# Reshaping a Nanobody Surface Against a MarR Family Transcription Regulator

The target is a MarR family transcription regulator, a member of a well-known class of DNA-binding proteins; the chain shown may be only one domain of it. The binder is a nanobody of 112 residues. Structures and outcomes alike come from computation, with effects judged from modelled interfaces rather than from any experiment.

Target sequence: MTKTTDLSELPPSAKYVYHVLANEDDGQLTRSELIEETDLPERTIDEALDTLKNRDYVLTSRKSGDLRQVVCSIRDHPDT

Starting nanobody sequence: EVQLVESGGGLVQAGGSLRLSCVASGITISGILLAWYRQPPGNERDWVATIHRSRTLYADSVKGRFTVSRDNAKNTLYLQMNSLEPEDTATYYCWDDFNKIWGQGTLVTVSS

Folding the sequences together gives this model.
Amino acid sequence: MTKTTDLSELPPSAKYVYHVLANEDDGQLTRSELIEETDLPERTIDEALDTLKNRDYVLTSRKSGDLRQVVCSIRDHPDT
Amino acid sequence: EVQLVESGGGLVQAGGSLRLSCVASGITISGILLAWYRQPPGNERDWVATIHRSRTLYADSVKGRFTVSRDNAKNTLYLQMNSLEPEDTATYYCWDDFNKIWGQGTLVTVSS
């Protein structure tokens, strides 16, 4: 078994954000949707995303058709 | 000042139940992400459960046995622990993710 879903060492906010993304059908939400969905402070979301990106759990990219939006995606999600 | 105080720990036989409380002062808990951790003797702290609003998340080792909840009117976080096993023996801590503050811990000992 690989370690792709082992979140044991992550801070609680990073675990929570990952969980929210993983429950999406395509494993993706924009940063704005993530803030709205979790109702966590923006700084908490940014810290969680930085942790998840540095550990290779999540990727971020600009949204096609609206480059002001950032899309947060679970790395290696089946639909991506 | 912000403080978290855990209570409800004690000695319980395997298969038993215990409810832990974490009372917060100096902050209102209703809108913040809260978590339970535990530290088995001689080991590092392990994550147990997280709650934010109506959403809860559990470590695999406790799913189906532990339930995290809160009572906003009492400014208190709870951990209901059922079907306790000797491996659940640990000091249990609550964690305030907003202020980055630990409680002082409450010891749970599960005897076989």

Residues are numbered sequentially along each chain, so the nanobody numbers do not follow an antibody scheme.

In the starting model, the nanobody sits against a target patch built from helix residues Pro12, Ser13, Lys15, Tyr16, His19, Thr38 and Thr44, with loop residues Leu7, Ser8, Pro11, Asp39 and Leu40 around them. From CDR1, Leu33 lies against Pro12, Ser13, Tyr16 and Leu40, while Ala35 touches Pro12. In CDR2, His52 hydrogen-bonds to the backbone of Thr38 and Asp39, Arg53 and Arg55 form salt bridges with Asp39 and Glu37, and Leu57 covers Lys15, Tyr16 and His19. CDR3 adds Trp95 against Pro12 and Phe98 against Pro41. The framework residues Tyr37 and Trp47 reach Pro12 and Lys15. This design is the first reference; each round compares a variant with the reference of the moment, which is replaced only when a variant beats it.

1. Round 1 makes the change p.Leu33Phe in CDR1. Predicted affinity falls, and the reference stays. Leu33 nestles among the target's Pro12, Ser13, Tyr16 and Leu40, a mostly hydrophobic setting. Phenylalanine is hydrophobic too, so polarity is an unlikely culprit; its greater bulk may not suit the surroundings here. That is only an inference, because the variant's modelled pose is too uncertain to show new contacts.

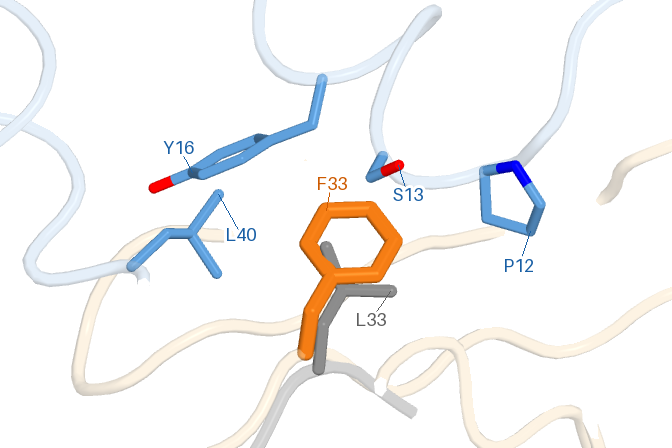
Close-up of p.Leu33Phe near target residues Pro12, Ser13, Tyr16 and Leu40, with the old side chain gray, the new one orange and the target's residues blue. Throughout, dashed lines are the polar contacts of just the one model drawn; only those that persist from model to model count as bonds in the text.

2. Round 2 tests p.Asp97Tyr in CDR3. The variant underperforms the reference in silico and is set aside. Asp97 makes only slight contact with the target's Pro12, Ser13 and Thr44. Tyrosine replaces a small, charged side chain with a large aromatic one, which may be hard to fit at this spot. The variant's own contacts cannot be read with confidence.

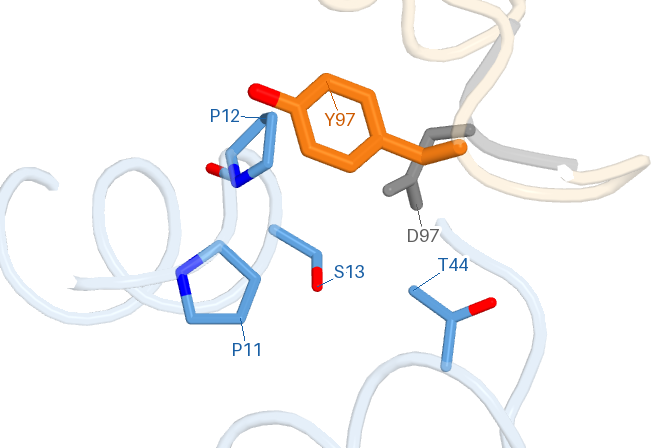
Close-up of p.Asp97Tyr, laid onto the earlier design's pose, near target residues Pro11, Pro12, Ser13 and Thr44.

3. Round 3 returns to CDR1 with p.Leu33Met. Predicted affinity falls again, leaving the reference unchanged. Methionine keeps the hydrophobic character of Leu33 but is longer and more flexible, so it may fill the space beside Pro12, Ser13, Tyr16 and Leu40 less well. No reliable pose is available to check this.

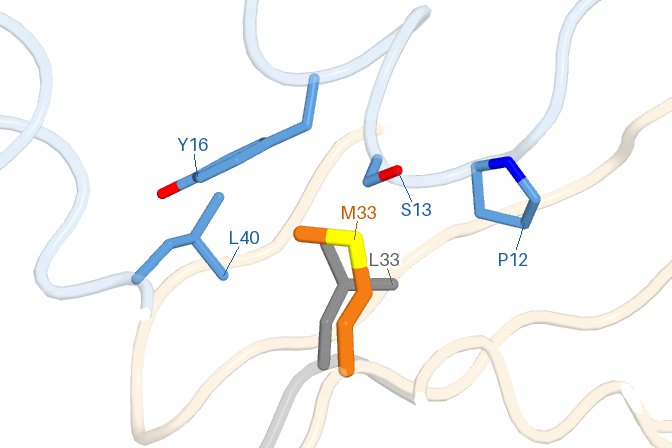
Close-up of p.Leu33Met near target residues Pro12, Ser13, Tyr16 and Leu40.

4. Round 4 combines p.Leu33Pro + p.Arg55Ala + p.Leu57Phe + p.Phe98Tyr, spanning all three CDRs. Together they underperform the reference, which is kept. Before the changes, Leu33 contacts Pro12, Ser13, Tyr16 and Leu40; Arg55 touches Tyr16 and pairs with Glu37; Leu57 covers Lys15, Tyr16 and His19; and Phe98 meets Pro41. Alanine has no charge with which to keep the Glu37 salt bridge, a plausible part of the loss. With four changes at once and an unsettled pose, the blame cannot be divided.

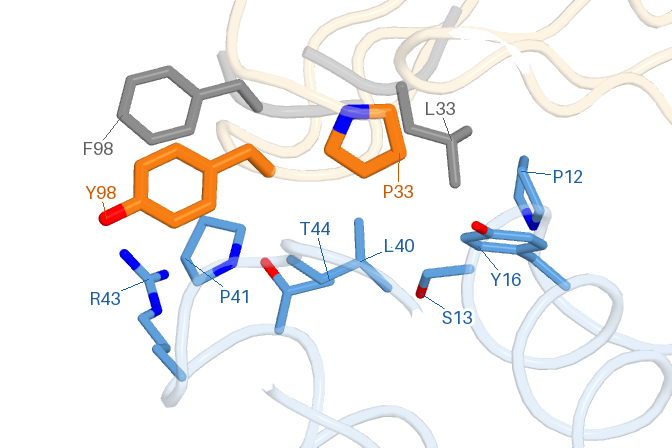
Close-up of p.Leu33Pro and p.Phe98Tyr near target residues Pro12, Ser13, Tyr16, Leu40, Pro41, Arg43 and Thr44.

5. Round 5 introduces p.Leu57Arg in CDR2. The result is a fall in predicted affinity, and the reference holds. Leu57 lies over the target's Lys15, Tyr16 and His19. Arginine brings a positive charge close to Lys15, which is also positive, so repulsion is a reasonable inference, though the variant's contacts are not dependable enough to confirm it.

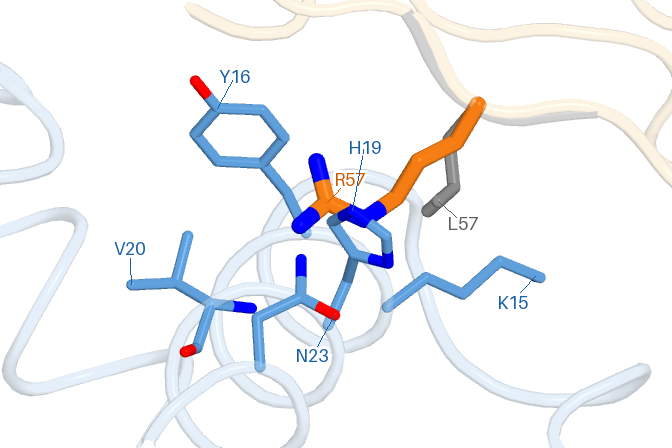
Close-up of p.Leu57Arg, laid onto the earlier design's pose, near target residues Lys15, Tyr16, His19, Val20 and Asn23.

6. Round 6 examines p.Phe98Tyr alone, in CDR3. Predicted affinity is essentially level with the reference, which is not replaced. Phe98 rests on Pro41. Tyr98 keeps that contact, also touches Arg43 and hydrogen-bonds to it through the nanobody's own backbone. The added contacts bring no clear predicted gain, and the model does not show why.

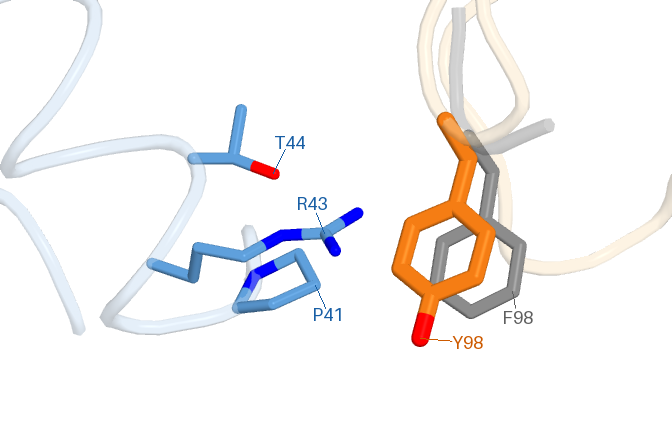
Close-up of p.Phe98Tyr near target residues Pro41, Arg43 and Thr44.

7. Round 7 makes the change p.Thr28Asp in CDR1. The variant ranks about even with the reference, so nothing is carried forward. Neither Thr28 nor Asp28 makes a lasting contact with the target. A position this detached would be expected to have little direct influence, even when its side chain gains a negative charge.

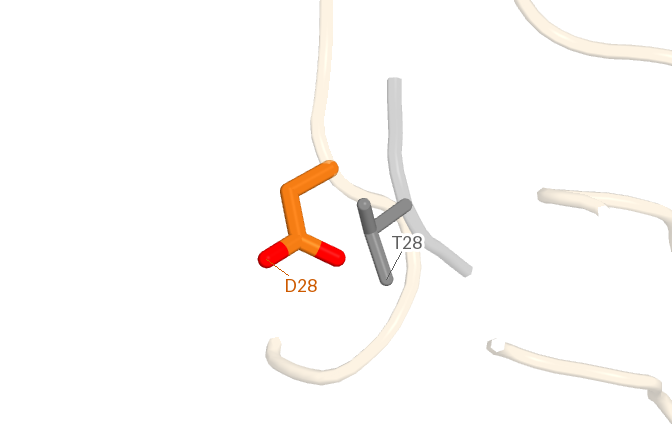
Close-up of p.Thr28Asp, with no target residue near enough to be drawn.

8. Round 8 brings together p.Ile32Lys + p.His52Phe + p.Phe98Ser + p.Asn99Arg. As a set, they lower predicted affinity, and the reference remains. Ile32 in CDR1 and Asn99 in CDR3 have no steady target contact beforehand. His52 in CDR2 touches Tyr16 and Leu40 and hydrogen-bonds to the backbone of Thr38 and Asp39, while Phe98 meets Pro41. Serine offers far less hydrophobic surface than phenylalanine, which may contribute, but the pose is unclear and no single change can be held responsible.

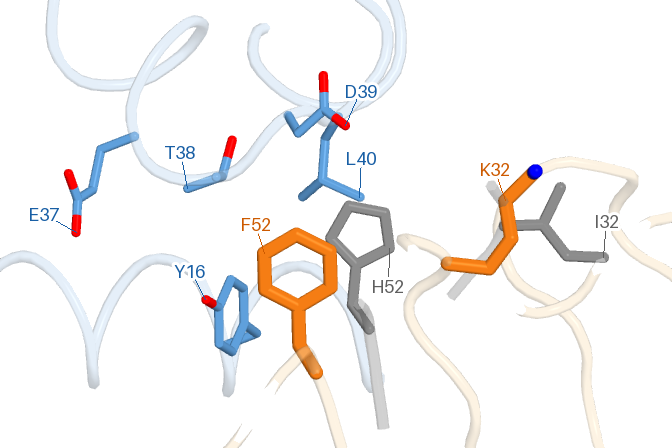
Close-up of p.His52Phe and p.Ile32Lys near target residues Tyr16, Glu37, Thr38, Asp39 and Leu40.

9. Round 9 places p.Asp97Arg in CDR3. It underperforms in silico, so Asp97 stays in the reference. Asp97 only grazes Pro12, Ser13 and Thr44. Arginine reverses the charge and is much larger; either feature could disturb this region. The model gives no trustworthy view of where Arg97 goes.

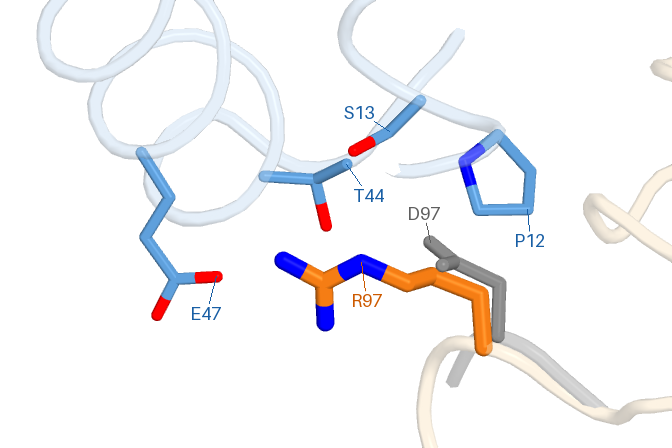
Close-up of p.Asp97Arg, laid onto the earlier design's pose, near target residues Pro12, Ser13, Thr44 and Glu47.

10. Round 10 tries p.Asp97Glu at the same CDR3 position. Predicted affinity rises, and this variant becomes the reference. Where Asp97 had only light contact with Pro12, Ser13 and Thr44, Glu97 rests against Pro12 and Ser13 and hydrogen-bonds to both the side chain and the backbone of Ser13. The likely reason is reach: glutamate keeps the negative charge on a slightly longer side chain. Nearby, Thr50 gains contact with Pro12, and Phe98 with Leu40 and Thr44.

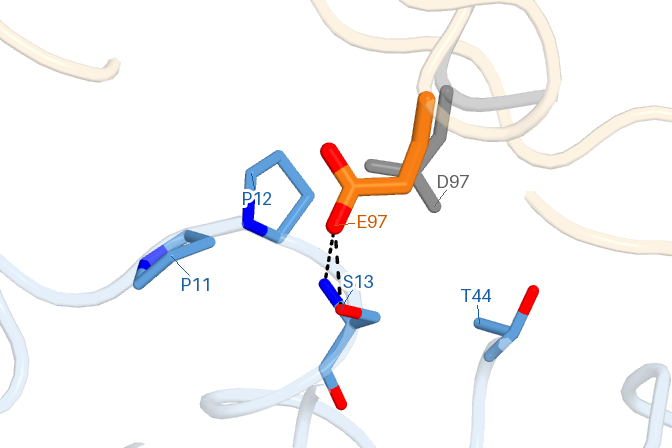
Close-up of p.Asp97Glu near target residues Pro11, Pro12, Ser13 and Thr44.

11. Round 11 repeats p.Leu33Phe, now alongside Glu97. Predicted affinity drops sharply, and the reference is retained. In this reference Leu33 contacts Pro12, Ser13 and Leu40. The bulk of phenylalanine may again be poorly accommodated in these particular surroundings, but the variant's pose is too doubtful to explain the size of the drop.

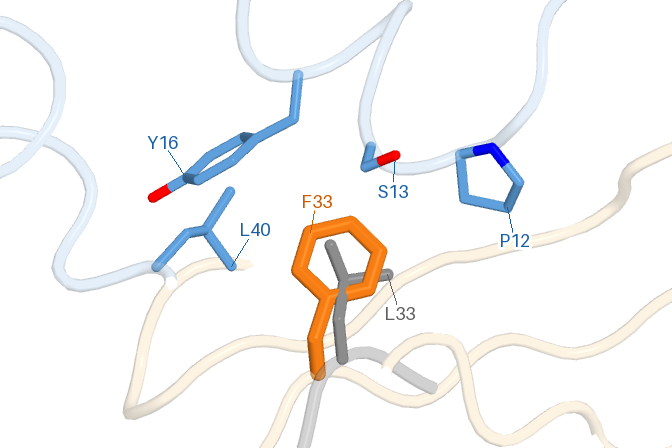
Close-up of p.Leu33Phe near target residues Pro12, Ser13, Tyr16 and Leu40.

12. Round 12 makes the change p.Glu97Pro in CDR3. The variant falls far behind the reference in silico and is not kept. Glu97 touches Pro12 and Ser13 and holds Ser13 through two kinds of hydrogen bond. Proline's side chain cannot form hydrogen bonds, so losing that link is a likely cause, although the new arrangement is not reliably modelled.

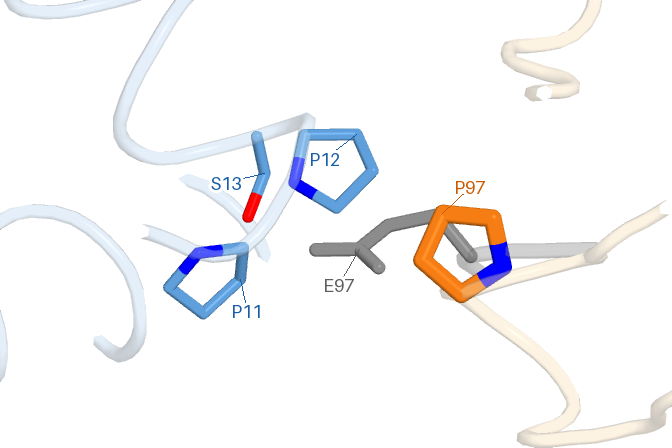
Close-up of p.Glu97Pro, laid onto the earlier design's pose, near target residues Pro11, Pro12 and Ser13.

13. Round 13 joins p.Leu33Ile + p.Ala35Leu + p.Leu57Lys + p.Trp95Tyr. The combination is predicted to bind much more weakly, and the reference stands. Leu33 meets Pro12, Ser13 and Leu40; Ala35 in CDR1 and Trp95 in CDR3 both touch Pro12; and Leu57 covers Lys15, Tyr16 and His19. Lys57 would put another positive charge near the target's Lys15, one possible contributor. The other three changes are equally untested alone, and the pose is uncertain.

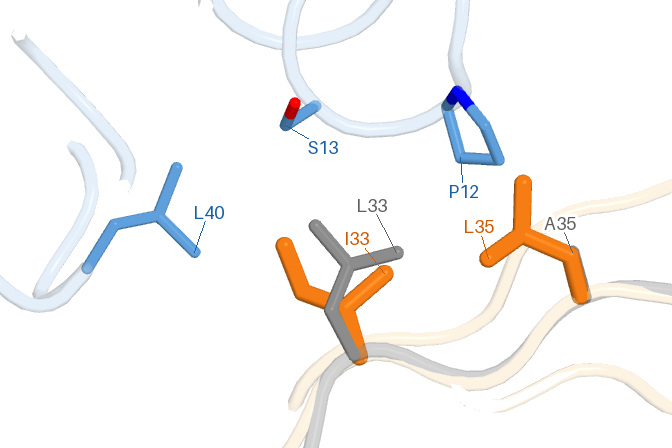
Close-up of p.Leu33Ile and p.Ala35Leu, laid onto the earlier design's pose, near target residues Pro12, Ser13 and Leu40.

14. Round 14 tests p.Arg55Phe in CDR2. Predicted affinity improves, and the variant takes over as the reference. Arg55 had been touching and hydrogen-bonding to Tyr16; Phe55 gives up that bond but lies against both Tyr16 and His19. An aromatic side chain suits these two ring-bearing neighbors, a reasonable inference for the gain. There are trade-offs: His52 gains a hydrogen bond to the backbone of Asp39 but loses other contact with that residue, and Leu57 moves off Tyr16 and His19.

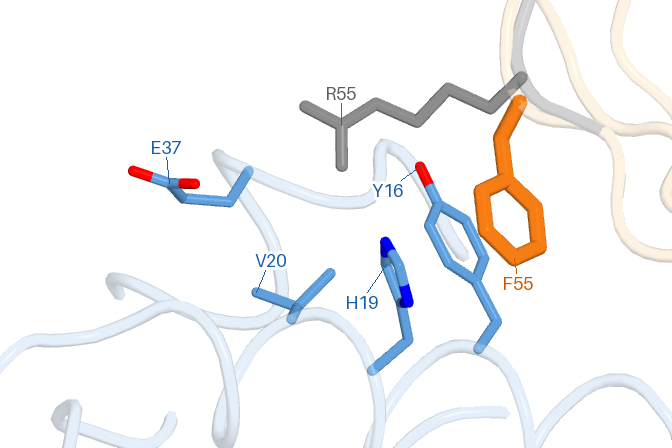
Close-up of p.Arg55Phe near target residues Tyr16, His19, Val20 and Glu37.

15. Round 15 makes the change p.Phe98Asp in CDR3. In silico, it neither outperforms nor clearly trails the reference, which is kept. Phe98 touches Leu40, Pro41 and Thr44. Asp98 holds on to Pro41 alone among these hydrophobic contacts, while hydrogen-bonding to Thr44 and, through its backbone, to Arg43. Polar gains may roughly offset lost hydrophobic contact. Elsewhere, Leu33 gains Tyr16, and His52 loses its hydrogen bond to the Asp39 backbone.

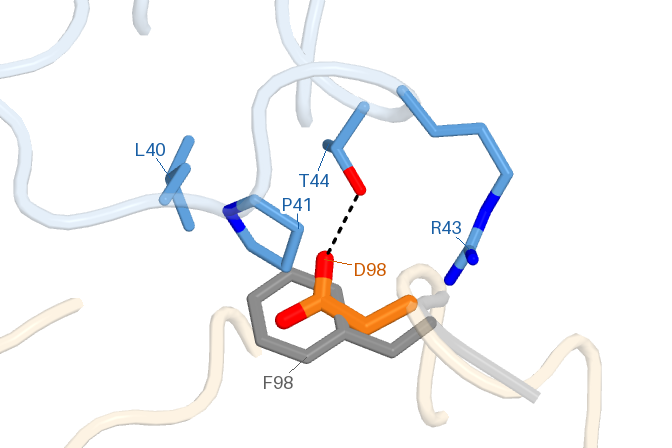
Close-up of p.Phe98Asp near target residues Leu40, Pro41, Arg43 and Thr44.

16. Round 16 puts p.Leu33Arg into CDR1. Predicted affinity falls steeply, and Leu33 remains. That leucine sits against Pro12, Ser13 and Leu40. A charged arginine is a poor match for the hydrophobic side chains of Pro12 and Leu40, which probably matters here, although its modelled position is not dependable.

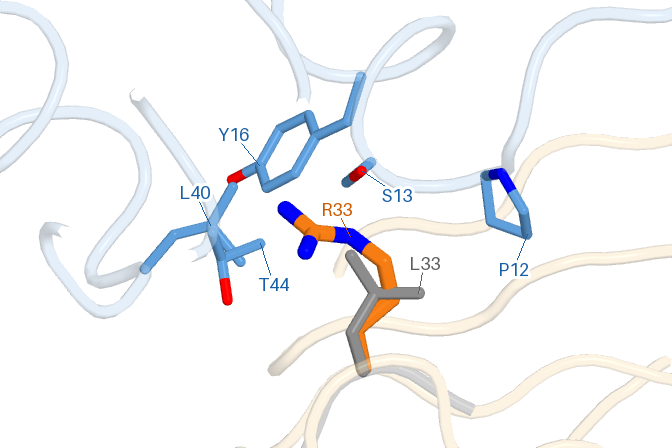
Close-up of p.Leu33Arg, laid onto the earlier design's pose, near target residues Pro12, Ser13, Tyr16, Leu40 and Thr44.

17. Round 17 examines p.His52Phe alone, in CDR2. The variant outperforms the reference in silico and replaces it. His52 touches Tyr16 and Leu40 and hydrogen-bonds to the backbone of Thr38 and Asp39. Phe52 surrenders those hydrogen bonds, keeps Tyr16 and Leu40, and lies against Asp39. Greater hydrophobic character beside Tyr16 and Leu40 may more than repay the lost polar contacts.

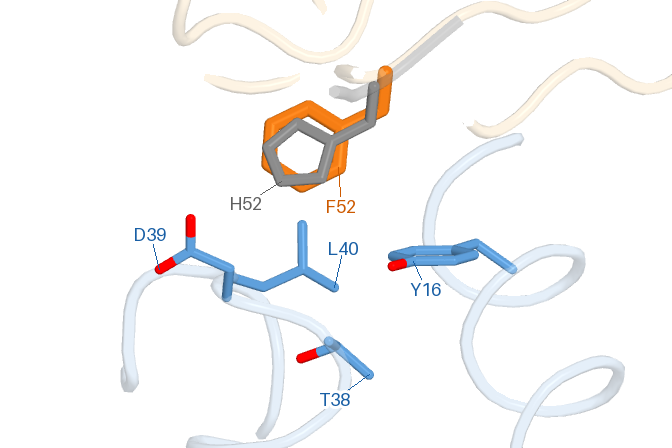
Close-up of p.His52Phe near target residues Tyr16, Thr38, Asp39 and Leu40.

18. Round 18 tries p.Phe98Ser alone, in CDR3. Predicted affinity falls, so Phe98 is retained. It had contacted Leu40, Pro41 and Thr44; Ser98 has only a faint contact with Arg43, and Glu97 loses its contact with Pro12. The small, polar serine cannot replace the hydrophobic surface of phenylalanine, a likely reason for the decline.

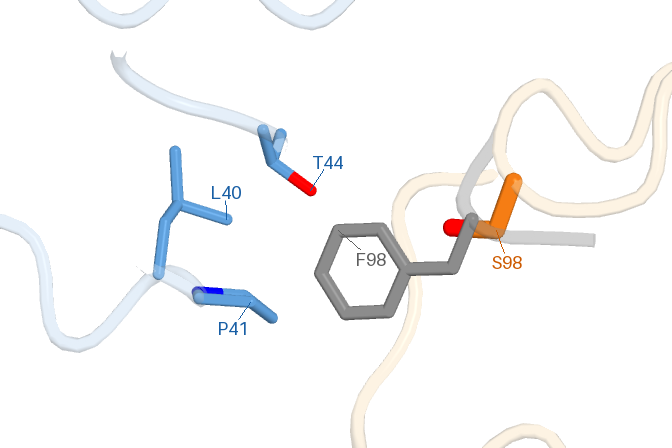
Close-up of p.Phe98Ser near target residues Leu40, Pro41 and Thr44.

19. Round 19 combines p.Ile32Lys + p.Leu33Phe + p.Thr56Ile + p.Phe98Ser. Together they raise predicted affinity, and the variant becomes the reference. Leu33 had touched Pro12 and Ser13; Phe33 covers these plus Tyr16 and Leu40, a broader aromatic contact that may help. Ser98 gives up Phe98's contacts with Leu40, Pro41 and Thr44, and positions 32 and 56 lack steady contact before and after. Trp47 gains Ser8, Arg53 a hydrogen bond to the Thr38 backbone, and Phe55 Lys15, while Ala35 and Tyr37 lose Pro12 and Phe52 loses Asp39. Since p.Phe98Ser alone lowered the prediction against this same reference, the benefit presumably lies in the other changes or the combination, but no test separates them.

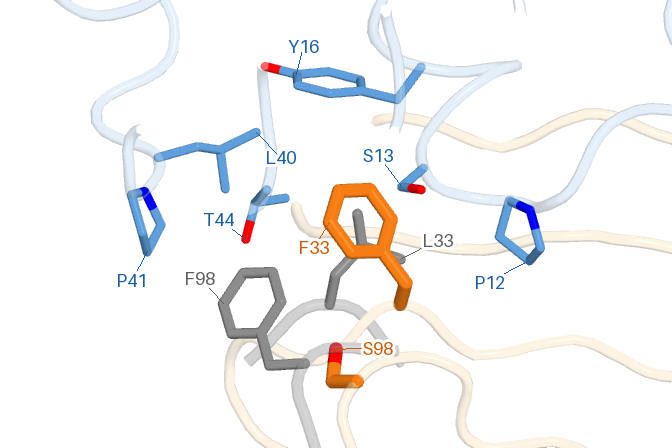
Close-up of p.Leu33Phe and p.Phe98Ser near target residues Pro12, Ser13, Tyr16, Leu40, Pro41 and Thr44.

The round 19 variant is the overall best, with predicted affinity far above that of the starting design. Its modelled interface carries moderate confidence, and whether it truly binds is unknown.

Final nanobody sequence: EVQLVESGGGLVQAGGSLRLSCVASGITISGKFLAWYRQPPGNERDWVATIFRSFILYADSVKGRFTVSRDNAKNTLYLQMNSLEPEDTATYYCWDESNKIWGQGTLVTVSS

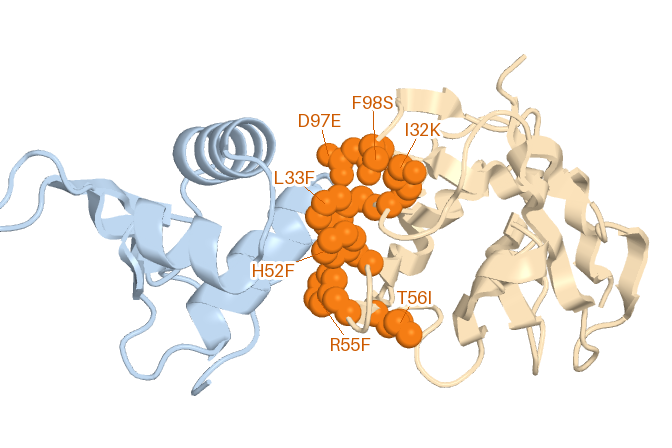
The whole final complex, with the target pale blue, the nanobody pale orange and the side chains that differ from the start shown as orange spheres.

What does this target want from a binder? The predictions favor an aromatic and hydrophobic surface over Pro12, Tyr16, His19 and Leu40, anchored by a well-placed polar contact at Ser13. In CDR2, phenylalanine is favored at positions 52 and 55, each supported by a single-change test. In CDR3, position 97 favors glutamate, whose negative charge and reach suit Ser13; tyrosine, arginine and proline all fare worse there.

Position 33 needs a hydrophobic side chain, but the best one depends on its surroundings. Phenylalanine loses twice beside His52, then appears in the best design beside Phe52 and Phe55, together with three other changes. Its own contribution is therefore unproven. Arginine there is strongly disfavored.

At position 57, leucine is the safer choice, since arginine lowers the prediction near Lys15. Trp95 and Trp47 add contacts with Pro12 and with Ser8 and Lys15, though neither has been tested by a change of its own. Position 98 tolerates tyrosine or aspartate in the settings tried; serine alone is unfavorable, yet is present in the best combination. The predictions thus advise against positive charge at positions 33, 57 and 97, and against assuming that a side chain's effect in one setting will hold in another.